# Designing a minibinder against a polymerase beta-like protein

The target is a polymerase beta-like region protein from the Microgenomates group, or possibly one domain of it. Its site spans helices, strands and loops, with a hydrophobic patch bordered by charged side chains.

Target sequence: MTDPVAISKKFINELTTAGIPVTKVYLYGSYAKGNAKSYSDIDICIISPNLGKDLVDEMVKLRQISRRVDDRIEALPFGIDDIDNPYDPLAAEIRRFGTQINFSH

Starting binder, 79 residues: EDEEKFERIKKEAIKEVLENLDEFDPENKDEVARAGMKIAQEIVIEQAGELVKKYGWAFRKFLLKVMRIVEEYLEEKKQ

Predicted complex (target, then binder):
């Protein structure tokens, strides 16, 4: 039914078209763990050299783009160095359960 | 203590956001969400800036929650 990887790839394409370079994308949360329901949020981490600088503006922009793809998308913006923080429980979750989304440039 | 302080400040920030939403035109959804999130961000950074660095993931989730709260408020008021 829901294909979170396909949805994530569409979102990445829209980000790139909007001028946001994407370095890495991780699917996390219930879809990555395999216990999602059809109404569950699609939790996505976007890692980009252009993100992690002005979180409010970045989150509003990501929301504008995600509405065109799937309203269940919850996208969190991270800079290159933000995701490797050893004290960050998201980094630990992604290392254990996360799914890196493969995509073309 | 840090977690309790962080939670208290986040709750105060949400309260301030809700008290200020009536000043905005509900037809400008993204601008109202941006304004609400900036209010919340400013309060938390001013009162607990070092905790924002320590709890960077939780802070991002908090801003996402504020955005959702503003969107829900606007949906109720829009009609």
């Amino acid at each position: 039914m829901t294909d979170p990887v396909a949805i994530s790839k569409k979102f990445i394409n829209e980000l790139t078209t909007a001028g946001i370079p994407v370095t890495k994308v991780y699917l996390y949360g219930s879809y990555a763990k395999g216990n999602a329901k059809s109404y569950s949020d699609i939790d996505i981490c976007i890692i980009s050299p252009n993100l992690g600088k002005d979180l409010v503006d970045e989150m509003v922009k990501l929301r504008q783009i995600s509405r065109r793809v799937d309203d269940r998308i919850e996208a969190l913006p991270f800079g290159i160095d933000d995701i490797d923080n050893p004290y960050d429980p998201l980094a630990a979750e992604i290392r254990r359960f996360g799914t890196q989304i493969n995509f073309s440039h | 203590e840090d977690e309790e302080k962080f939670e208290r400040i986040k709750k105060e920030a949400i309260k301030e956001v809700l008290e200020n939403l009536d000043e905005f035109d509900p037809e400008n959804k993204d601008e109202v969400a941006r304004a609400g999130m900036k209010i919340a961000q400013e309060i938390v950074i001013e009162q607990a800036g070092e905790l924002v660095k320590k709890y960077g993931w939780a802070f991002r989730k908090f801003l996402l929650k504020v955005m959702r709260i503003v969107e829900e408020y606007l949906e109720e008021k829009k009609q």

Every structure and outcome here is computed, and none is measured. The binder initially meets the target through helices 2 and 4. Each design makes replacements in the current lead, the best binder so far.

## Design 1: methionine 37 to arginine, arginine 60 to alanine

Problem: Would this variant be a stronger or a weaker candidate for binding?

Solution: Much weaker, the prediction says. In the lead, Met37 rests on target Val56 and Met59, while binder Arg60 lies against target Leu55, Met59 and Phe78 and pairs with Asp82. The variant has no reliable pose. Putting a charge on hydrophobic surface and removing a long side chain could each contribute.

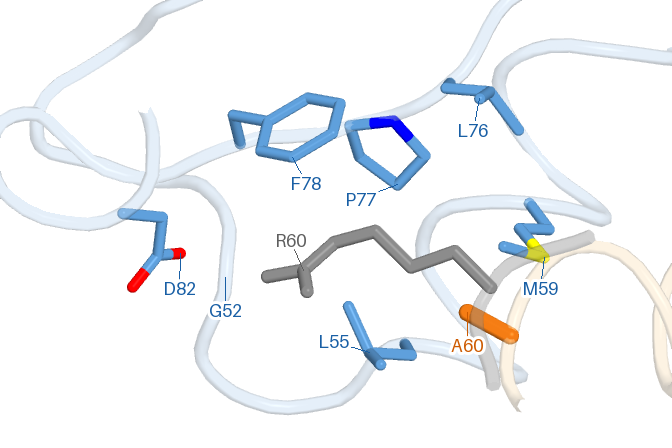
Arginine 60 to alanine, overlaid on the earlier pose, with the old side chain gray, the new one orange, and target residues including Leu55, Phe78 and Asp82 blue. These views use one predicted model apiece and draw its polar contacts as dashes; some don't hold up in repeat predictions, and the text doesn't count them.

## Design 2: arginine 34 to glutamine, leucine 63 to phenylalanine

Problem: Do these replacements compromise binding?

Solution: Yes, predicted binding suffers badly. Binder position 34 trades its salt bridge with target Asp57 for a hydrogen bond. Binder Phe63 touches target Leu55 and Met59 as leucine does, but packing is lost elsewhere, perhaps because the larger ring displaces the helices.

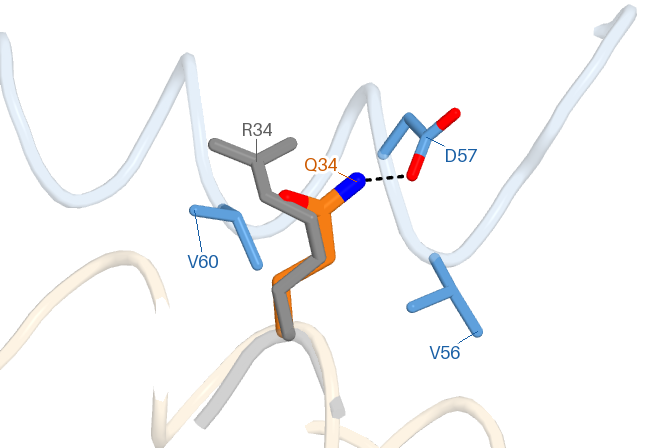
Arginine 34 to glutamine beside target Val56, Asp57 and Val60.

## Design 3: glycine 56 to serine

Problem: Does this variant hold the target more tightly?

Solution: Yes, its modelled grip tightens. Glycine, at the start of binder helix 4, makes no lasting contact. Serine adds a hydroxyl that hydrogen-bonds to target Asn85, along with a backbone hydrogen bond to Asp88. Binder Lys53 and Lys54 also engage this target loop, suggesting that serine helps seat the whole segment. This becomes the current lead.

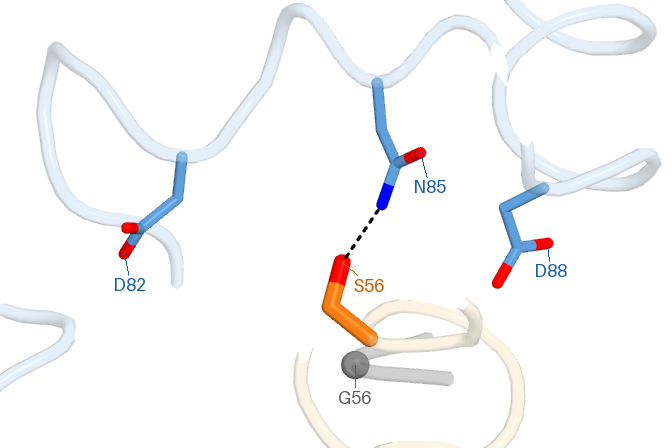
Glycine 56 to serine beside target Asp82, Asn85 and Asp88.

## Design 4: arginine 60 to lysine, leucine 63 to phenylalanine

Problem: If we introduce these, should the binder improve?

Solution: No, expect a steep decline. Binder Lys60 pairs with target Asp88, giving up arginine's bonds to target Asp82 and the Pro77 backbone. Binder Phe63 again meets target Leu55 and Met59. Its presence in another poor design casts suspicion on the ring without isolating it.

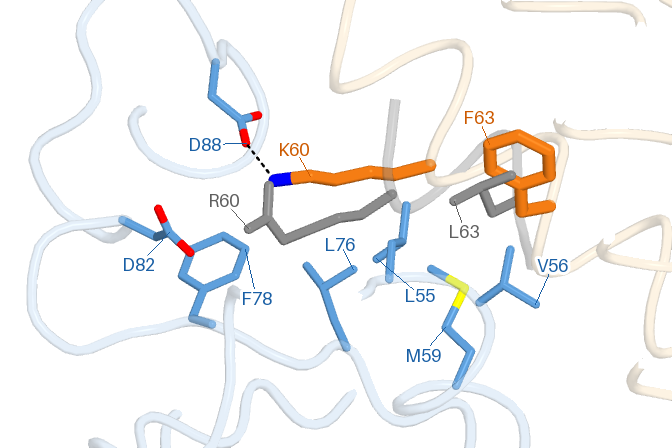
Arginine 60 to lysine and leucine 63 to phenylalanine near target Leu55, Met59, Asp82 and Asp88.

## Design 5: alanine 58 to lysine, arginine 60 to tryptophan, lysine 61 to arginine, glutamate 71 to leucine

Problem: Would this be a stronger or a weaker candidate?

Solution: Far weaker, by prediction. Along the lead's helix 4, Lys61 pairs with target Asp43 and Glu74, and binder Glu71 with target Arg63 and Arg67. Leucine cannot form those salt bridges and tryptophan may crowd the interface, but without a dependable pose the cause stays open.

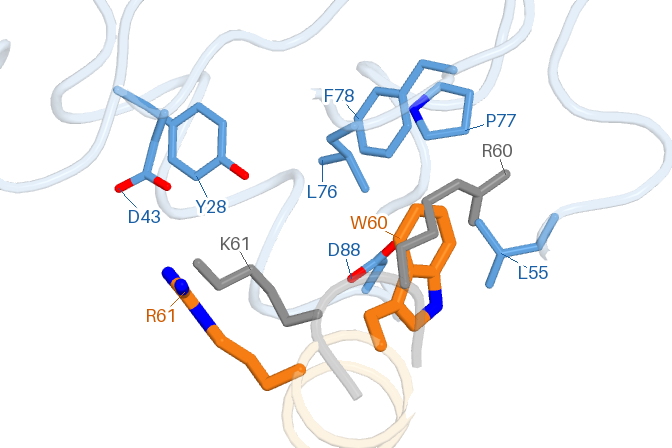
Arginine 60 to tryptophan and lysine 61 to arginine near target Asp43, Leu76 and Phe78.

## Design 6: methionine 37 to serine, arginine 60 to glycine, leucine 63 to aspartate, glutamate 71 to aspartate

Problem: Does this set compromise binding?

Solution: Yes, severely, according to the prediction. Binder Met37, Arg60 and Leu63 all cover target Met59 in the lead. Small or charged substitutes probably strip away that packing, though no trustworthy pose emerges to confirm it.

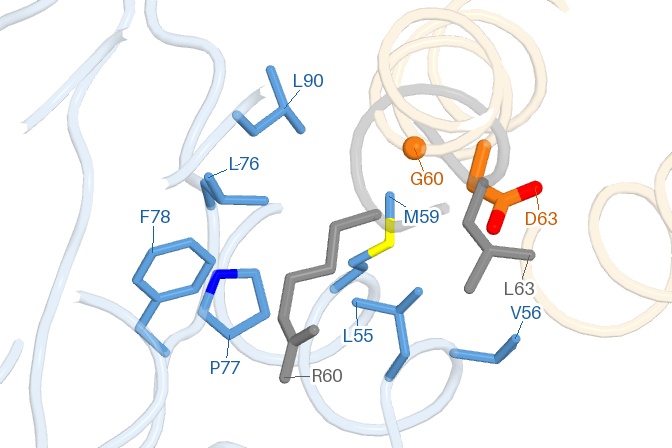
Arginine 60 to glycine and leucine 63 to aspartate near target Leu55, Met59 and Leu76.

## Design 7: tryptophan 57 to lysine, leucine 64 to phenylalanine

Problem: Does this variant hold on more tightly?

Solution: Yes, a firmer hold is predicted. Binder Trp57 nestles among target residues including Phe78, Ile83 and Leu90. Lysine instead lies along target Leu90 and forms a salt bridge with Glu93, despite the target's nearby Lys33. Binder Phe64 keeps leucine's contacts with target Met59 and Glu74 and exchanges Leu76 for Ala75.

Binder Ser56 also gains hydrogen bonds to target Asp88 and the Leu90 backbone, while backbone bonds to target Asn85 disappear. Either replacement could drive the gain, and both pass into the current lead.

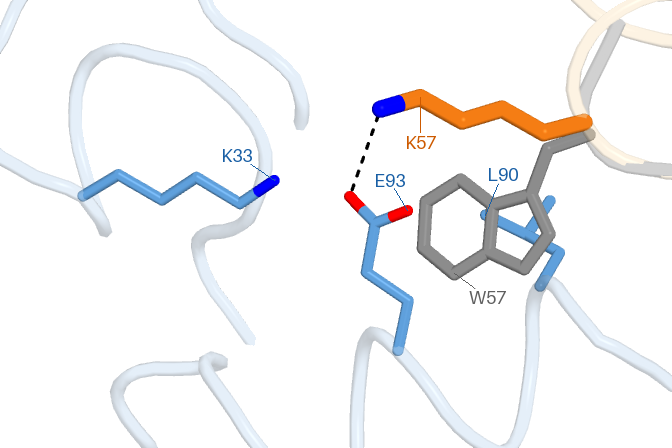
Tryptophan 57 to lysine near target Lys33, Leu90 and Glu93, with the old binder overlaid on the new pose.

## Design 8: arginine 34 to lysine

Problem: Should we expect this replacement to improve the binder?

Solution: No, expect no meaningful change. Binder Lys34 loses the salt bridge to target Asp57 but lies against Val56, Asp57 and Val60. Binder Lys38 picks up that salt bridge, which may compensate. The lead keeps arginine.

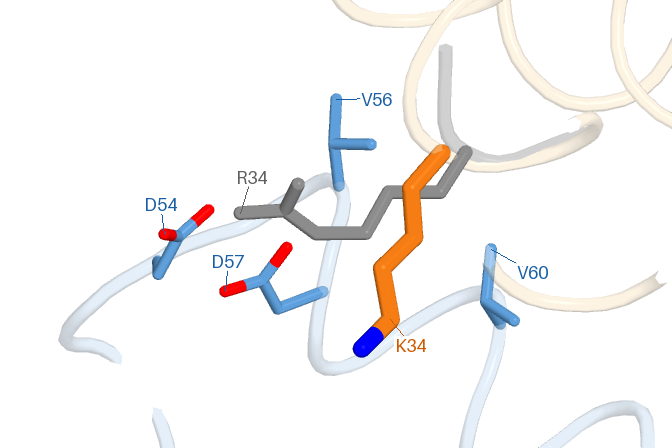
Arginine 34 to lysine beside target Val56, Asp57 and Val60.

## Design 9: arginine 60 to asparagine

Problem: Would this variant be stronger or weaker?

Solution: Neither; it is predicted to be equivalent. In the current lead, Arg60 touches target Leu76 and Leu90 and no longer pairs with Asp82. Asparagine keeps that packing and adds target Met59, so the charge appears dispensable in this pose. The lead is unchanged.

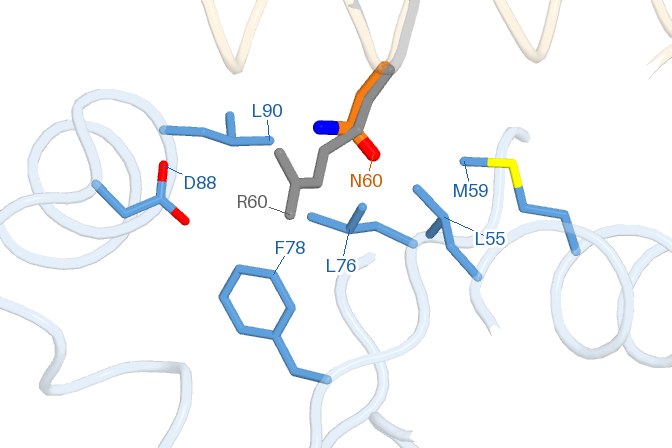
Arginine 60 to asparagine near target Met59, Leu76 and Leu90.

## Design 10: lysine 38 to arginine, arginine 60 to asparagine

Problem: Does this pair compromise binding?

Solution: No, modelled binding is intact. Binder Arg38 reproduces lysine's salt bridge to target Asp54 and its contact with Val56, while binder Asn60 sits as before. Neither is adopted here.

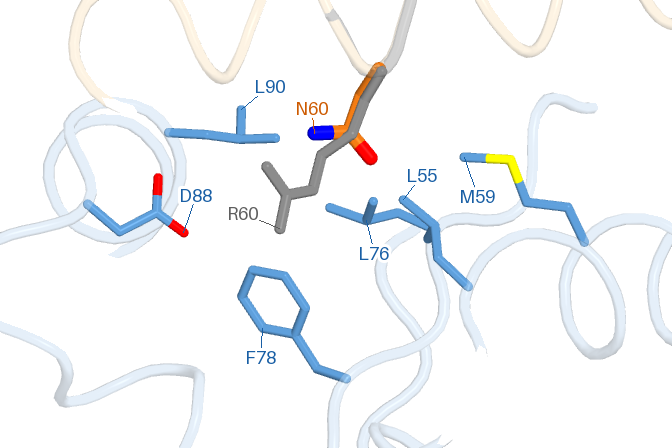
Arginine 60 to asparagine among target Leu55, Met59, Leu76 and Leu90.

## Design 11: lysine 38 to arginine

Problem: Does this replacement alone tighten the hold?

Solution: Seemingly not; the computed grip stays similar. Either long, positive side chain reaches from binder helix 2 across target Val56 to Asp54, which probably makes them interchangeable. The lead stands.

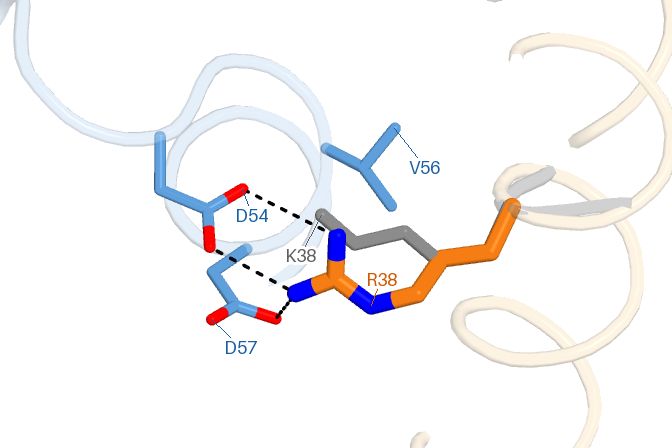
Lysine 38 to arginine beside target Asp54, Val56 and Asp57.

## Design 12: glutamine 41 to asparagine, phenylalanine 64 to isoleucine, methionine 67 to arginine, arginine 68 to tyrosine

Problem: If we introduce these, should the binder improve?

Solution: No, expect a large decline. Binder Tyr68 loses arginine's salt bridges to target Asp41, Asp71 and Glu74. Binder Arg67 reaches target Glu74 but brings positive charge beside target Arg63. Binder Ile64 loses target Ala75, while binder Asn41 still touches target Val56. Poorer charge matching is a plausible cause, though no replacement is isolated.

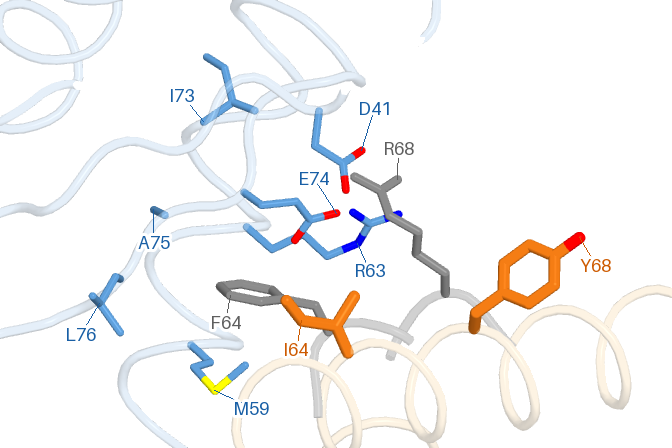
Arginine 68 to tyrosine and phenylalanine 64 to isoleucine near target Asp41, Met59, Glu74 and Ala75.

## Design 13: lysine 54 to arginine

Problem: Would this make a stronger or a weaker candidate?

Solution: Neither, as modelled. At this position in binder helix 3, both residues only graze target Pro89, so there seems little to gain or lose. Lysine stays.

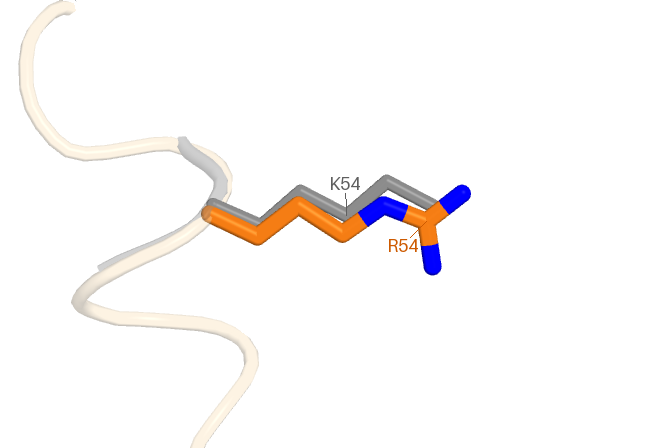
Lysine 54 to arginine, with no target residue close enough to draw.

## Design 14: tyrosine 55 to phenylalanine

Problem: Does removing this hydroxyl compromise binding?

Solution: No, binding is predicted to hold steady. Neither ring makes lasting contact with the target from this binder loop. The lead retains tyrosine.

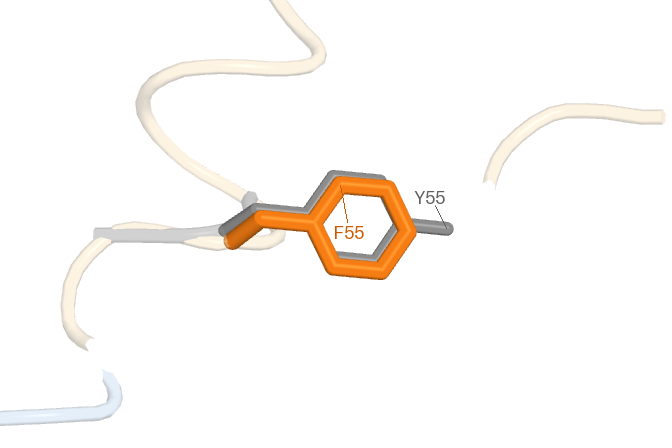
Tyrosine 55 to phenylalanine, with no target residue in drawing range.

## Design 15: aspartate 30 to threonine

Problem: Does this variant grip more tightly?

Solution: Seemingly not; its predicted grip is similar. Asp30, on binder helix 2, hydrogen-bonds to target Gln64 and pairs with Arg67, whereas threonine merely brushes target Val60 and Gln64. Those polar bonds apparently add little, perhaps because water competes for them. Aspartate stays.

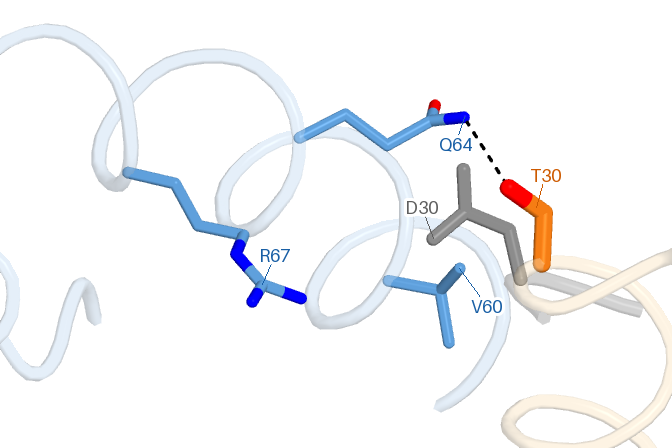
Aspartate 30 to threonine beside target Val60, Gln64 and Arg67.

## Design 16: lysine 38 to leucine, lysine 54 to arginine, phenylalanine 64 to isoleucine, glutamate 71 to glycine

Problem: Should we expect improvement from this set?

Solution: No, expect a sharp decline. The replacements remove the charges that pair binder position 38 with target Asp54, and binder position 71 with target Arg63 and Arg67. The binder's Phe64 ring goes too, and glycine may destabilize helix 4. With no credible pose, these explanations remain tentative.

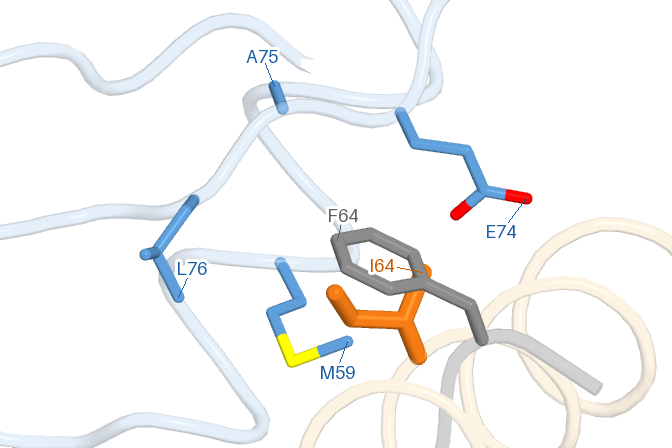
Phenylalanine 64 to isoleucine near target Met59, Glu74 and Ala75.

## Design 17: aspartate 30 to asparagine, glutamate 71 to threonine

Problem: Would this variant be stronger or weaker?

Solution: Much weaker, as computed. Binder Asn30 keeps its packing but loses its polar bonds. Binder Thr71 lets go of target Arg63 and Arg67, and binder Arg68 releases target Asp71. Since design 15 tolerates losing the same bonds at position 30, removal of binder Glu71 is the likelier cause.

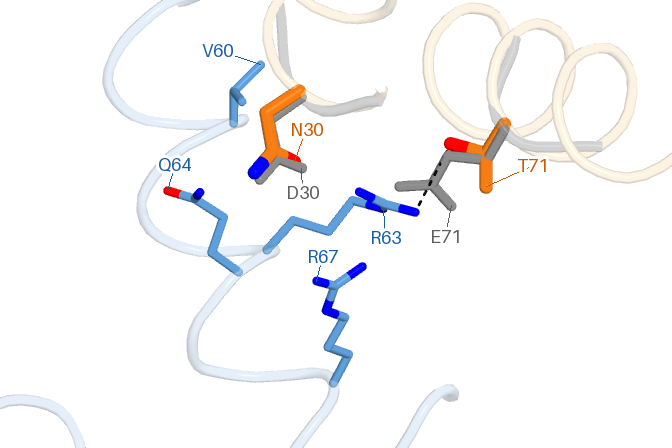
Aspartate 30 to asparagine and glutamate 71 to threonine near target Arg63, Gln64 and Arg67.

## Design 18: isoleucine 14 to valine

Problem: Does this replacement compromise binding?

Solution: No, predicted binding is about the same. Neither residue engages the target from binder helix 1, and the fold apparently tolerates the smaller side chain. The lead keeps isoleucine.

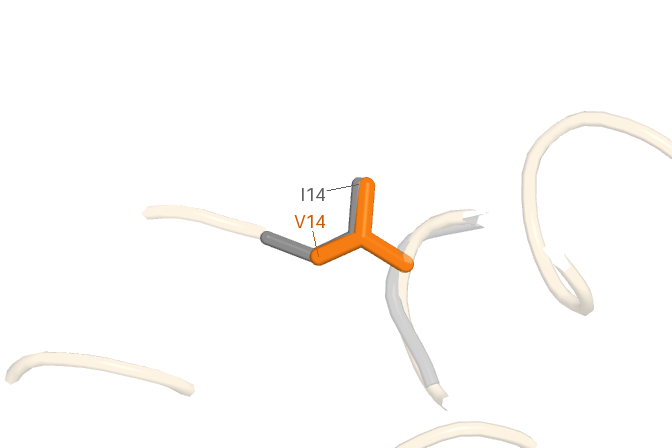
Isoleucine 14 to valine, with no target residue near enough to show.

## Design 19: glutamate 1 to asparagine, alanine 33 to threonine, arginine 34 to lysine, lysine 38 to arginine

Problem: Does this variant hold the target more tightly?

Solution: Yes, tighter binding is predicted. Binder Lys34 now both rests on target Val56 and Val60 and forms the salt bridge to Asp57. Binder Arg38 keeps the pairing with target Asp54, binder Thr33 grazes target Val60, and binder Asn1 makes no lasting contact.

The replacements at 34 and 38 are each neutral alone, and some salt bridges vanish elsewhere, so the contacts do not fully explain the gain. All four replacements are kept.

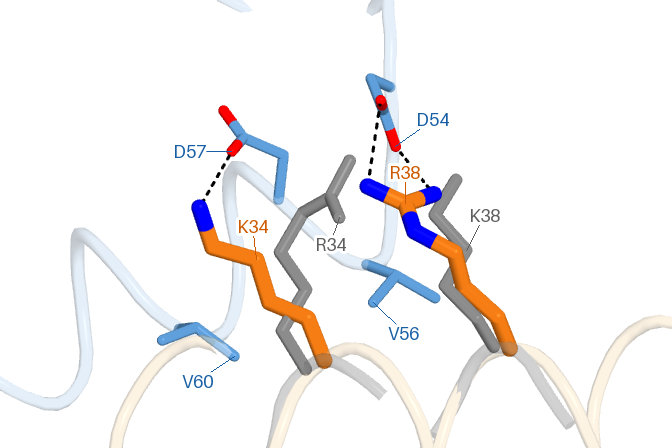
Arginine 34 to lysine and lysine 38 to arginine beside target Asp54, Val56, Asp57 and Val60.

## The resulting binder

Design 19 is the best overall, with a confidently modelled interface and far better predicted binding than the start. It also carries Ser56, Lys57 and Phe64 from designs 3 and 7.

Final sequence: NDEEKFERIKKEAIKEVLENLDEFDPENKDEVTKAGMRIAQEIVIEQAGELVKKYSKAFRKFLFKVMRIVEEYLEEKKQ

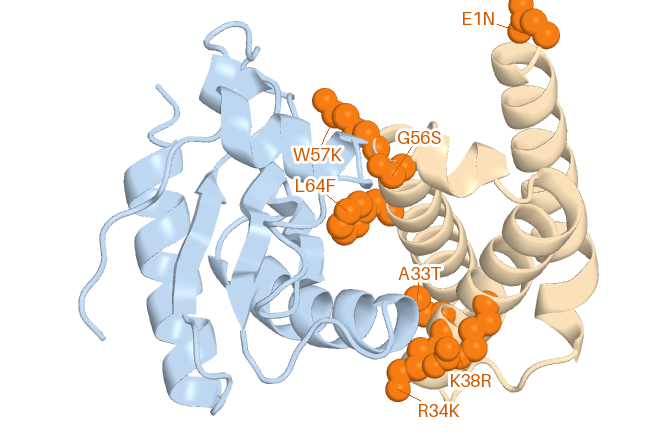
The final complex, with the target pale blue, the binder pale orange and side chains that differ from the start as orange spheres.

## What this target wants from a binder

The predictions favor a hydrophobic center, with binder Met37, Leu63, Phe64 and Met67 covering the target surface around Leu55, Val56, Met59, Val60 and Ala75. At the start of helix 4, they favor a small hydrogen-bonding residue facing target Asp88. Binder Ser56 is the only replacement that improves predicted binding on its own.

Around that center they favor complementary charges. Positive side chains at binder positions 34, 38 and 57 meet target Asp57, Asp54 and Glu93, respectively. Binder Lys61 meets target Asp41, Asp43 and Glu74, binder Arg68 meets target Asp71, and binder Glu71 meets target Arg63 and Arg67.

The predictions disfavor replacing binder Met37, Leu63 or Glu71, putting isoleucine at 64, or adding charge to the center, although all that evidence comes from combined replacements. Binder position 30 tolerates threonine, position 60 tolerates asparagine once Lys57 and Phe64 are present, and conservative replacements at 14, 54 and 55 make little difference.